# Fitting a nanobody to a DUF6455 protein

How do you cover a patch of protein that is mostly oily, but partly charged and partly loop? This site on a DUF6455 domain-containing protein from Breoghania poses that problem. Its helices display methionines and branched hydrophobic side chains alongside an aspartate and an arginine, while its N-terminal loop brings polar backbone groups that are costly to bury without a partner.

The target sequence: MGILKHAGDHMQMMGEMMRQTDIDVSKAGGPSGDAFLRGSIVRCLFCKHGDECRSWLAEGHEHSEPPAFCRNAGRFESFREAL

The starting binder, a nanobody of 123 residues: QVQLQESGGGLVQAGDSLRLSCAASGRGFLIIAMGWFRQAPGKEREFVAASFDDTYYADSVKGRFTISRNNAKNTVYLQMNSLKPEDTAVYYCVADVVDLERRYSIFELTSYWGQGTQVTVSS

Modelled complex:
Amino acid sequence: MGILKHAGDHMQMMGEMMRQTDIDVSKAGGPSGDAFLRGSIVRCLFCKHGDECRSWLAEGHEHSEPPAFCRNAGRFESFREAL
Amino acid sequence: QVQLQESGGGLVQAGDSLRLSCAASGRGFLIIAMGWFRQAPGKEREFVAASFDDTYYADSVKGRFTISRNNAKNTVYLQMNSLKPEDTAVYYCVADVVDLERRYSIFELTSYWGQGTQVTVSS
């Protein structure tokens, strides 16, 4: 059991966001991949759009672009394009 | 793979202060939160304080204990002021981390616990 339920909830939402929007974490290798993951995690953990994110994910947006409210939207798009 | 090393415990008198430290070591991880739990003899382990996006405290220690951290050293501190005999316990450092070396596991927080440091407050 972790210290904070809030952190665990946001990590699960980030994972589902990445899955639905086709961000493949296995391609985040090396120092630049580590920096991408660290920055993405921090943005999601301190994100205040948790309720909106949960609702969006529950609608099932498989293979879509990340929503505009997501603090990681631009980062995910840039990550995919750089591959 | 993450190791936590507590220090700073000891025997003190009621009203004294004590500062606990906990250093996390290892590589390939991101520390999400660090904190402290304590366990007195014959009691259940209880939450004391945590540092995440903000600081959090159990009601029994608010105003007396202060958690802080040095991110460059992956170290968390617990400043314990106005100690009472009721604060006597083994204090455990805990860290919730993400393992960056196992990419498919980055969405699961793993908790690592220290071995504990004894704090004894005599009247």

Numbering is sequential along each chain and follows no antibody scheme. All structures here, and all verdicts on whether binding rises, falls or holds, are computed rather than measured. Each mutant is made from the best design so far, the incumbent, and compared with it.

## The three binding loops and the target's helices

What consequence do F52L and R103H together have for binding? Result: essentially none is predicted, so the starting design stays.

In CDR2, F52 lies against the target's L4, H6, A7, L45 and F46, and the smaller leucine keeps only L4 and F46. In CDR3, R103 forms a salt bridge with target D34 and a hydrogen bond to the backbone of target A28, whereas histidine finds no lasting partner. New contacts elsewhere, including binder I32 with target I41, may compensate, or the two substitutions may offset each other.

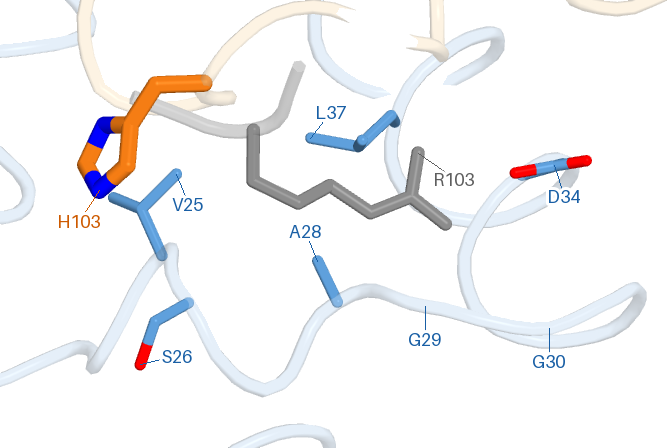
R103H near target V25, S26, A28, D34 and L37, with the old side chain gray, the new one orange and target residues blue. These views use one predicted model apiece and draw its polar contacts as dashes; the text goes by what most predictions agree on, which may be fewer bonds.

Would a mutant carrying L30I and F107W bind more weakly than the incumbent, or more strongly? Result: more weakly, the prediction says.

The binder's L30, in CDR1, rests on target R38 and I41, while its F107, in CDR3, sits among target M14, G15, M18 and V25. The mutant cannot be placed reliably on the target, so there are no new contacts to read. Tryptophan may be too large, or isoleucine may branch in an awkward place, but this pair cannot separate the two.

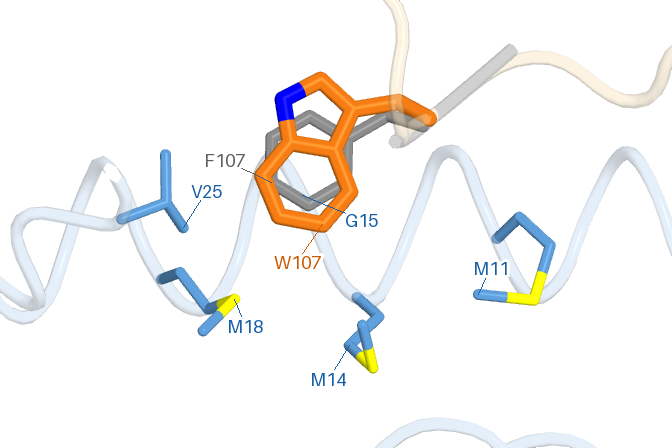
F107W beside target M11, M14, G15, M18 and V25.

What does I32V do to affinity for the target? Result: it raises predicted affinity, and this mutant becomes the incumbent.

This CDR1 side chain loses a single carbon and still touches target L45. The gains appear elsewhere: binder F37 meets target I3, binder V98 meets target M11, and binder I106 meets target I41, although binder Y104 leaves target S26. Plausibly, the shorter side chain lets the surrounding hydrophobic surfaces settle closer together.

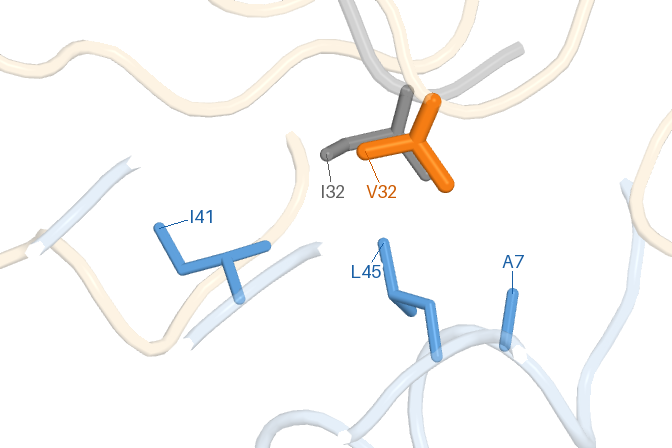
I32V with target A7, I41 and L45.

How does a mutant with L30Y and A50Q bind, compared with the incumbent? Result: about equally well in the model, and neither substitution is kept.

Tyrosine at position 30 holds on to target I41 and adds L45. In CDR2, glutamine keeps the alanine's contact with target L4 and reaches K5, hydrogen bonding to its backbone. Meanwhile, binder F52 and Y56 lose target L4, and binder D53 loses a hydrogen bond to target H6. The gains and losses seem to cancel.

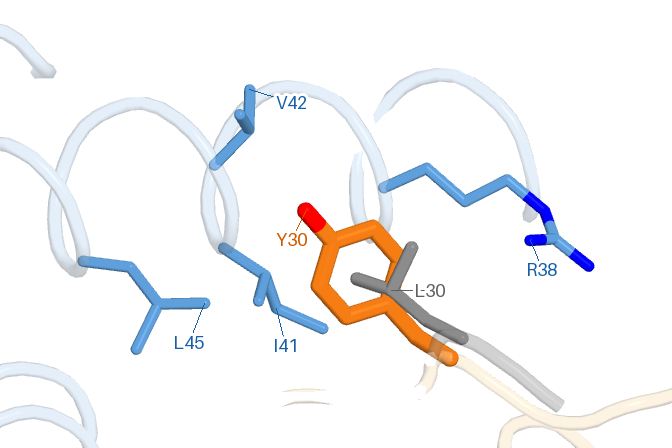
L30Y alongside target R38, I41, V42 and L45.

Suppose F52A and L109I were present. Would the nanobody become a poorer binder? Result: no, it is predicted to be a better one, and both join I32V in the incumbent.

Removing the ring at position 52 gives up target L4, H6, A7 and L45, leaving alanine against target F46. In CDR3, isoleucine at 109 touches target A7 and M11, just as leucine did. The contacts alone do not explain the improvement. Relief of crowding in CDR2 and a better shape in CDR3 are both possible, and neither substitution can take the credit alone.

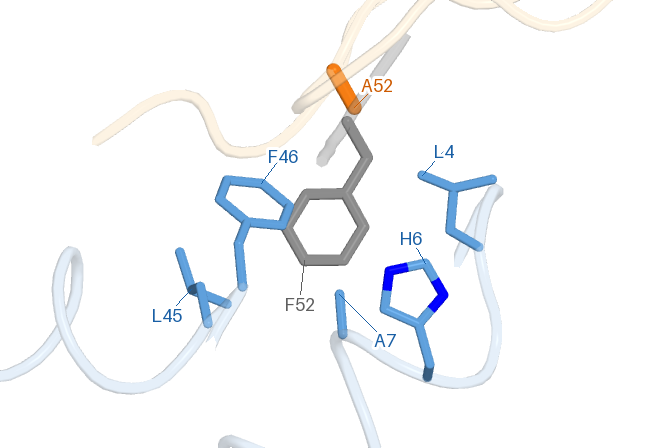
F52A among target L4, H6, A7, L45 and F46.

What happens to binding with M34P and F107T? Result: computed binding becomes weaker.

Binder position 34, in CDR1, only grazes target I3 with either side chain. Binder F107, however, lies against target M14, G15, M18 and V25, and its backbone hydrogen bonds to target Q12. Threonine exchanges all that for a contact with target M11. Losing an aromatic ring from this greasy patch is a likely cost, though proline could also disturb the nanobody's own backbone.

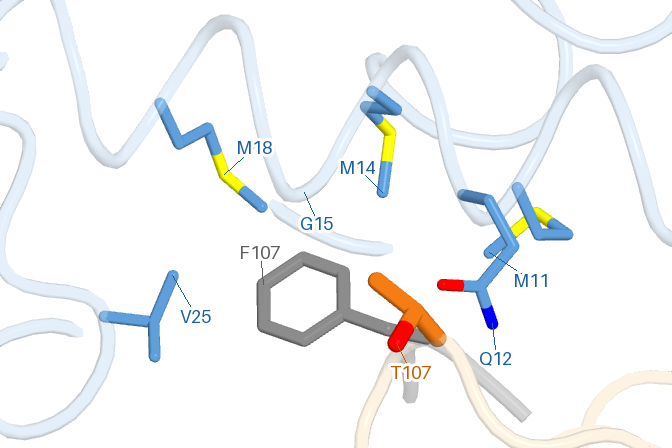
F107T with target M11, Q12, M14, G15, M18 and V25.

Would the I106P mutant bind more weakly than the incumbent, or more strongly? Result: more strongly, by prediction, so I106P is carried forward.

Isoleucine touches target V25 and L37, whereas proline sits against target Q12. Its binder neighbour F107 changes partners too, leaving target M14, G15 and M18 for L37 and I41 while keeping V25. Proline restricts the backbone, and here it may favor a CDR3 shape that seats the aromatic ring better.

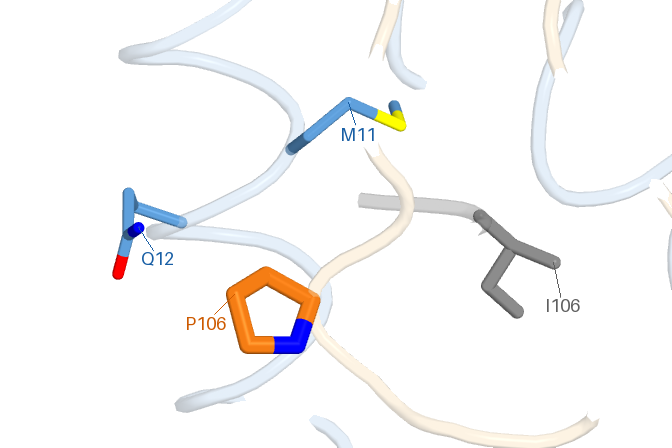
I106P near target M11 and Q12, with the old binder laid onto the new pose.

## Around the target's N-terminus

What does A52I do to affinity? Result: it lowers predicted affinity sharply.

Isoleucine keeps the alanine's contact with target F46 and adds target I3 and L4, so more hydrophobic contact is no guarantee of a better fit. A side chain branched next to the backbone may crowd the target's N-terminal loop. That reading is compatible with the earlier F52A gain and F52L tie, although each came with a second substitution.

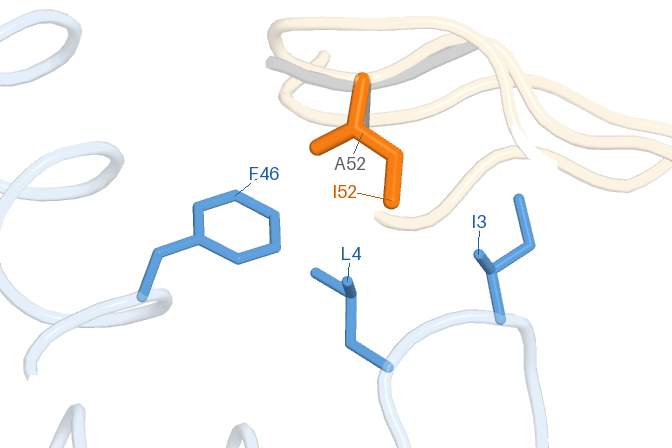
A52I beside target I3, L4 and F46, with the old binder laid onto the new pose.

How does the D96F mutant compare with the incumbent? Result: it is expected to bind far more weakly.

The binder's D96, in CDR3, nestles against target G2 and I3 and hydrogen bonds to the backbone of I3 and L4. With phenylalanine, no trustworthy bound arrangement emerges. A carboxylate can accept hydrogen bonds from backbone amides and a phenyl ring cannot take over that job, so the substitution probably removes an anchor while adding bulk.

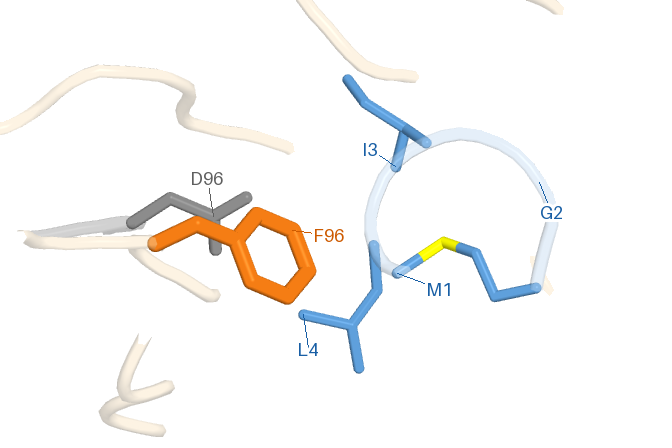
D96F next to target M1, G2, I3 and L4.

Suppose S111Y were present. Would this make a poorer binder? Result: yes, a poorer one in the model.

Serine at this CDR3 position only brushes target M1 and G2, and tyrosine makes fuller contact with both. The contacts give no clear reason for the decline. Chain ends are often mobile, so leaning a large ring on one may return little.

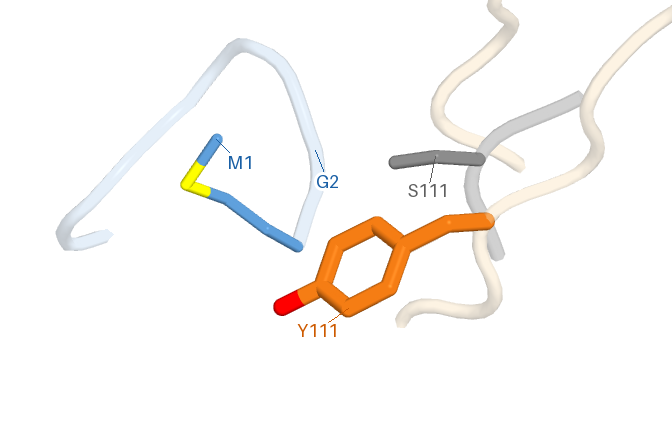
S111Y with target M1 and G2.

## CDR1 and CDR3 along the target's D34 to F46 stretch

What consequence does R103Y have for binding? Result: predicted binding becomes much weaker.

The incumbent's arginine pairs with target D34, hydrogen bonds to the backbone of target A28 and rests on target L37. Tyrosine merely skims L37. A neutral, rigid ring cannot reproduce a positive charge on a flexible arm, and a new contact between binder F107 and target M11 apparently does not make up the difference.

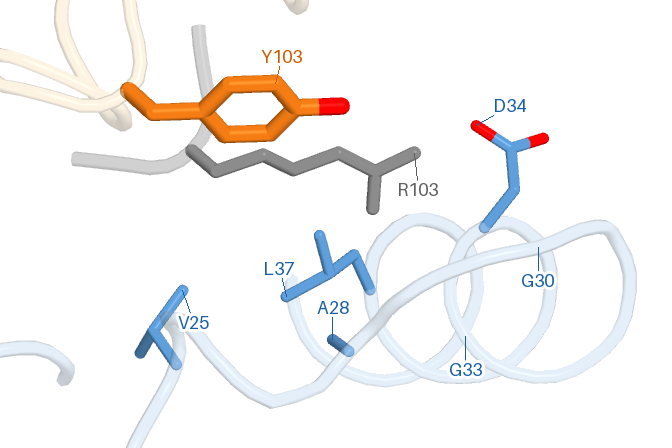
R103Y near target V25, A28, D34 and L37.

Would the L30F mutant bind more weakly than the incumbent, or more strongly? Result: far more weakly, according to the prediction.

Phenylalanine retains target R38 and I41 and adds V42. Further along CDR1, however, binder V32 loses target L4, and binder A33 loses target I3 and L4. The ring may shift CDR1 away from the target's N-terminal loop. Size cannot be the whole story, since tyrosine was tolerated here in an earlier design alongside A50Q, so the surroundings probably matter.

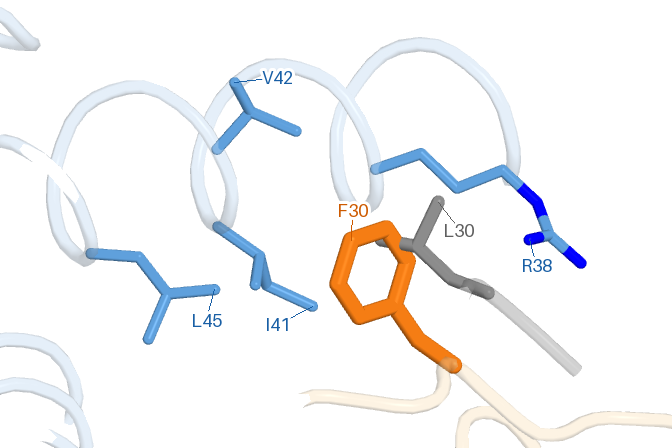
L30F alongside target R38, I41, V42 and L45.

What does R103V do to affinity? Result: it lowers computed affinity.

Valine makes no persistent contact with the target, so the links to target A28, D34 and L37 disappear, and binder P106 also leaves target Q12. Together with R103Y, this suggests that arginine's reach and charge matter in the incumbent. The earlier R103H mutant lost the same links and tied, but it had a different background and also carried F52L, which may have masked a cost.

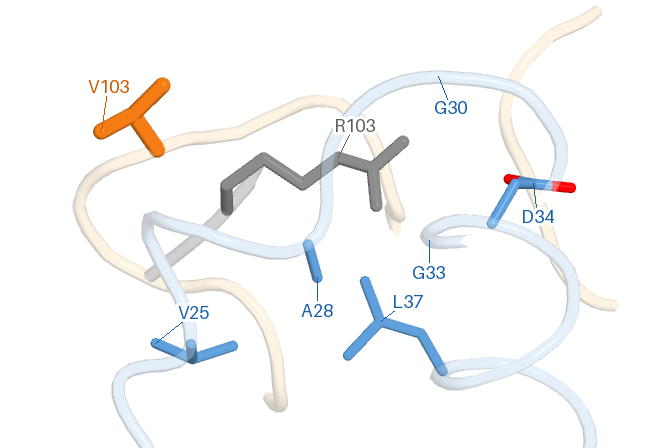
R103V near target V25, A28, D34 and L37.

How does the L30S mutant bind, relative to the incumbent? Result: much more weakly, as modelled.

Leucine offers a nonpolar surface to target I41 and to R38, whose charged tip sits on a hydrocarbon stem. Small, polar serine is poorly suited to covering either, and the mutant has no dependable placement on the target. Read with L30F, this suggests that the incumbent is best served by a medium-sized hydrophobic residue here.

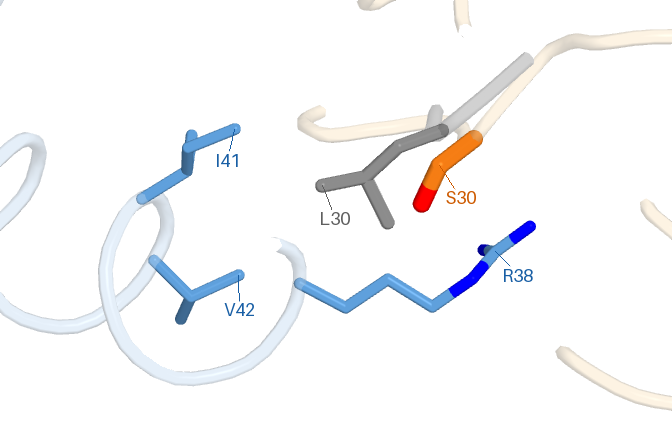
L30S with target R38, I41 and V42, the mutant laid onto the earlier design's pose.

Suppose F29E were present. Would the nanobody bind less well? Result: yes, it is predicted to be a poorer binder.

Both side chains at this CDR1 position make only glancing contact with target R38, and glutamate forms no salt bridge with it despite the opposite charge. The interface contacts do not account for the drop. Phenylalanine may instead help to hold CDR1 in shape.

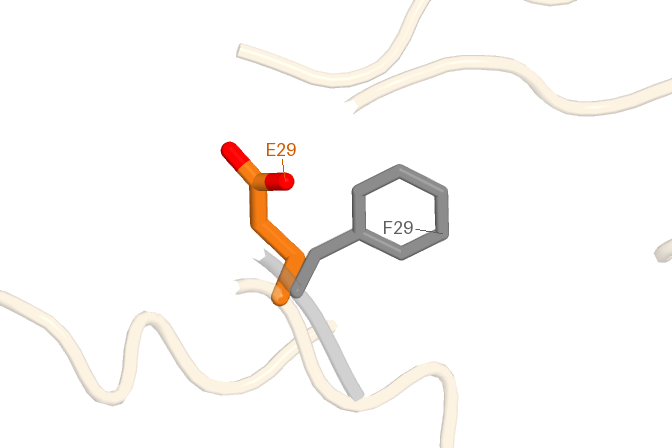
F29E, with no target residue close enough to be drawn.

What effect does V98D have on binding? Result: computed binding becomes far weaker.

The binder's V98, in CDR3, lies against target I41, as do binder L30 and F107. With aspartate, the complex cannot be modelled with confidence. The likely problem is a charge placed in a hydrophobic cluster, where it would shed water with little in return.

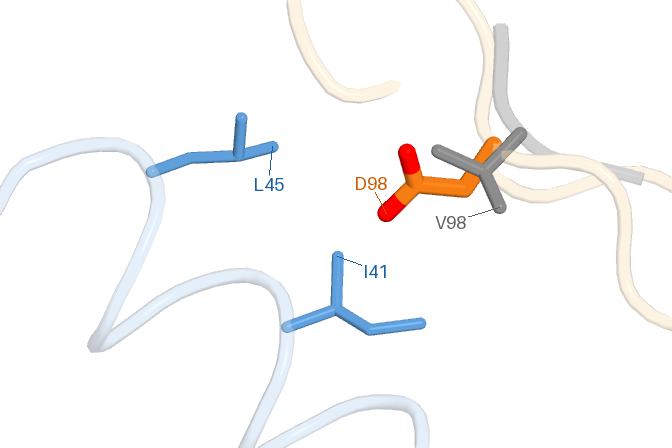
V98D near target I41 and L45, the mutant laid onto the earlier design's pose.

## The interface as a whole

The best design carries I32V, F52A, I106P and L109I. It is predicted to bind far better than the starting nanobody, and confidence in its modelled interface is moderate.

Its sequence: QVQLQESGGGLVQAGDSLRLSCAASGRGFLIVAMGWFRQAPGKEREFVAASADDTYYADSVKGRFTISRNNAKNTVYLQMNSLKPEDTAVYYCVADVVDLERRYSPFEITSYWGQGTQVTVSS

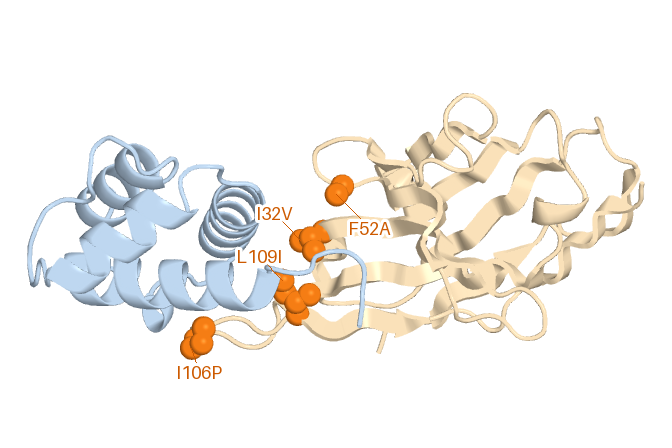
The whole final complex, with the target pale blue, the binder pale orange and the side chains that differ from the start as orange spheres.

The predictions favor a closely fitted hydrophobic surface with polar anchors. Binder L30, V98 and F107 gather around target I41, with F107 also covering target V25 and L37. Binder V32 and I109 share target L45, and I109 extends to target A7 and M11. For anchors, the predictions prefer aspartate at binder position 96, facing the backbone of target I3 and L4, and arginine at 103, reaching target D34 and the backbone of A28.

They also favor modest side chains on the binder: leucine at 30, valine at 32, proline at 106 and alanine at 52, the last adopted together with isoleucine at 109. They argue against serine at 30, an acidic residue at 29 or 98, and replacing either anchor. Extra bulk deserves caution too, since phenylalanine at 30, isoleucine at 52 and tyrosine at 111 each touch more of the target and each weaken predicted binding.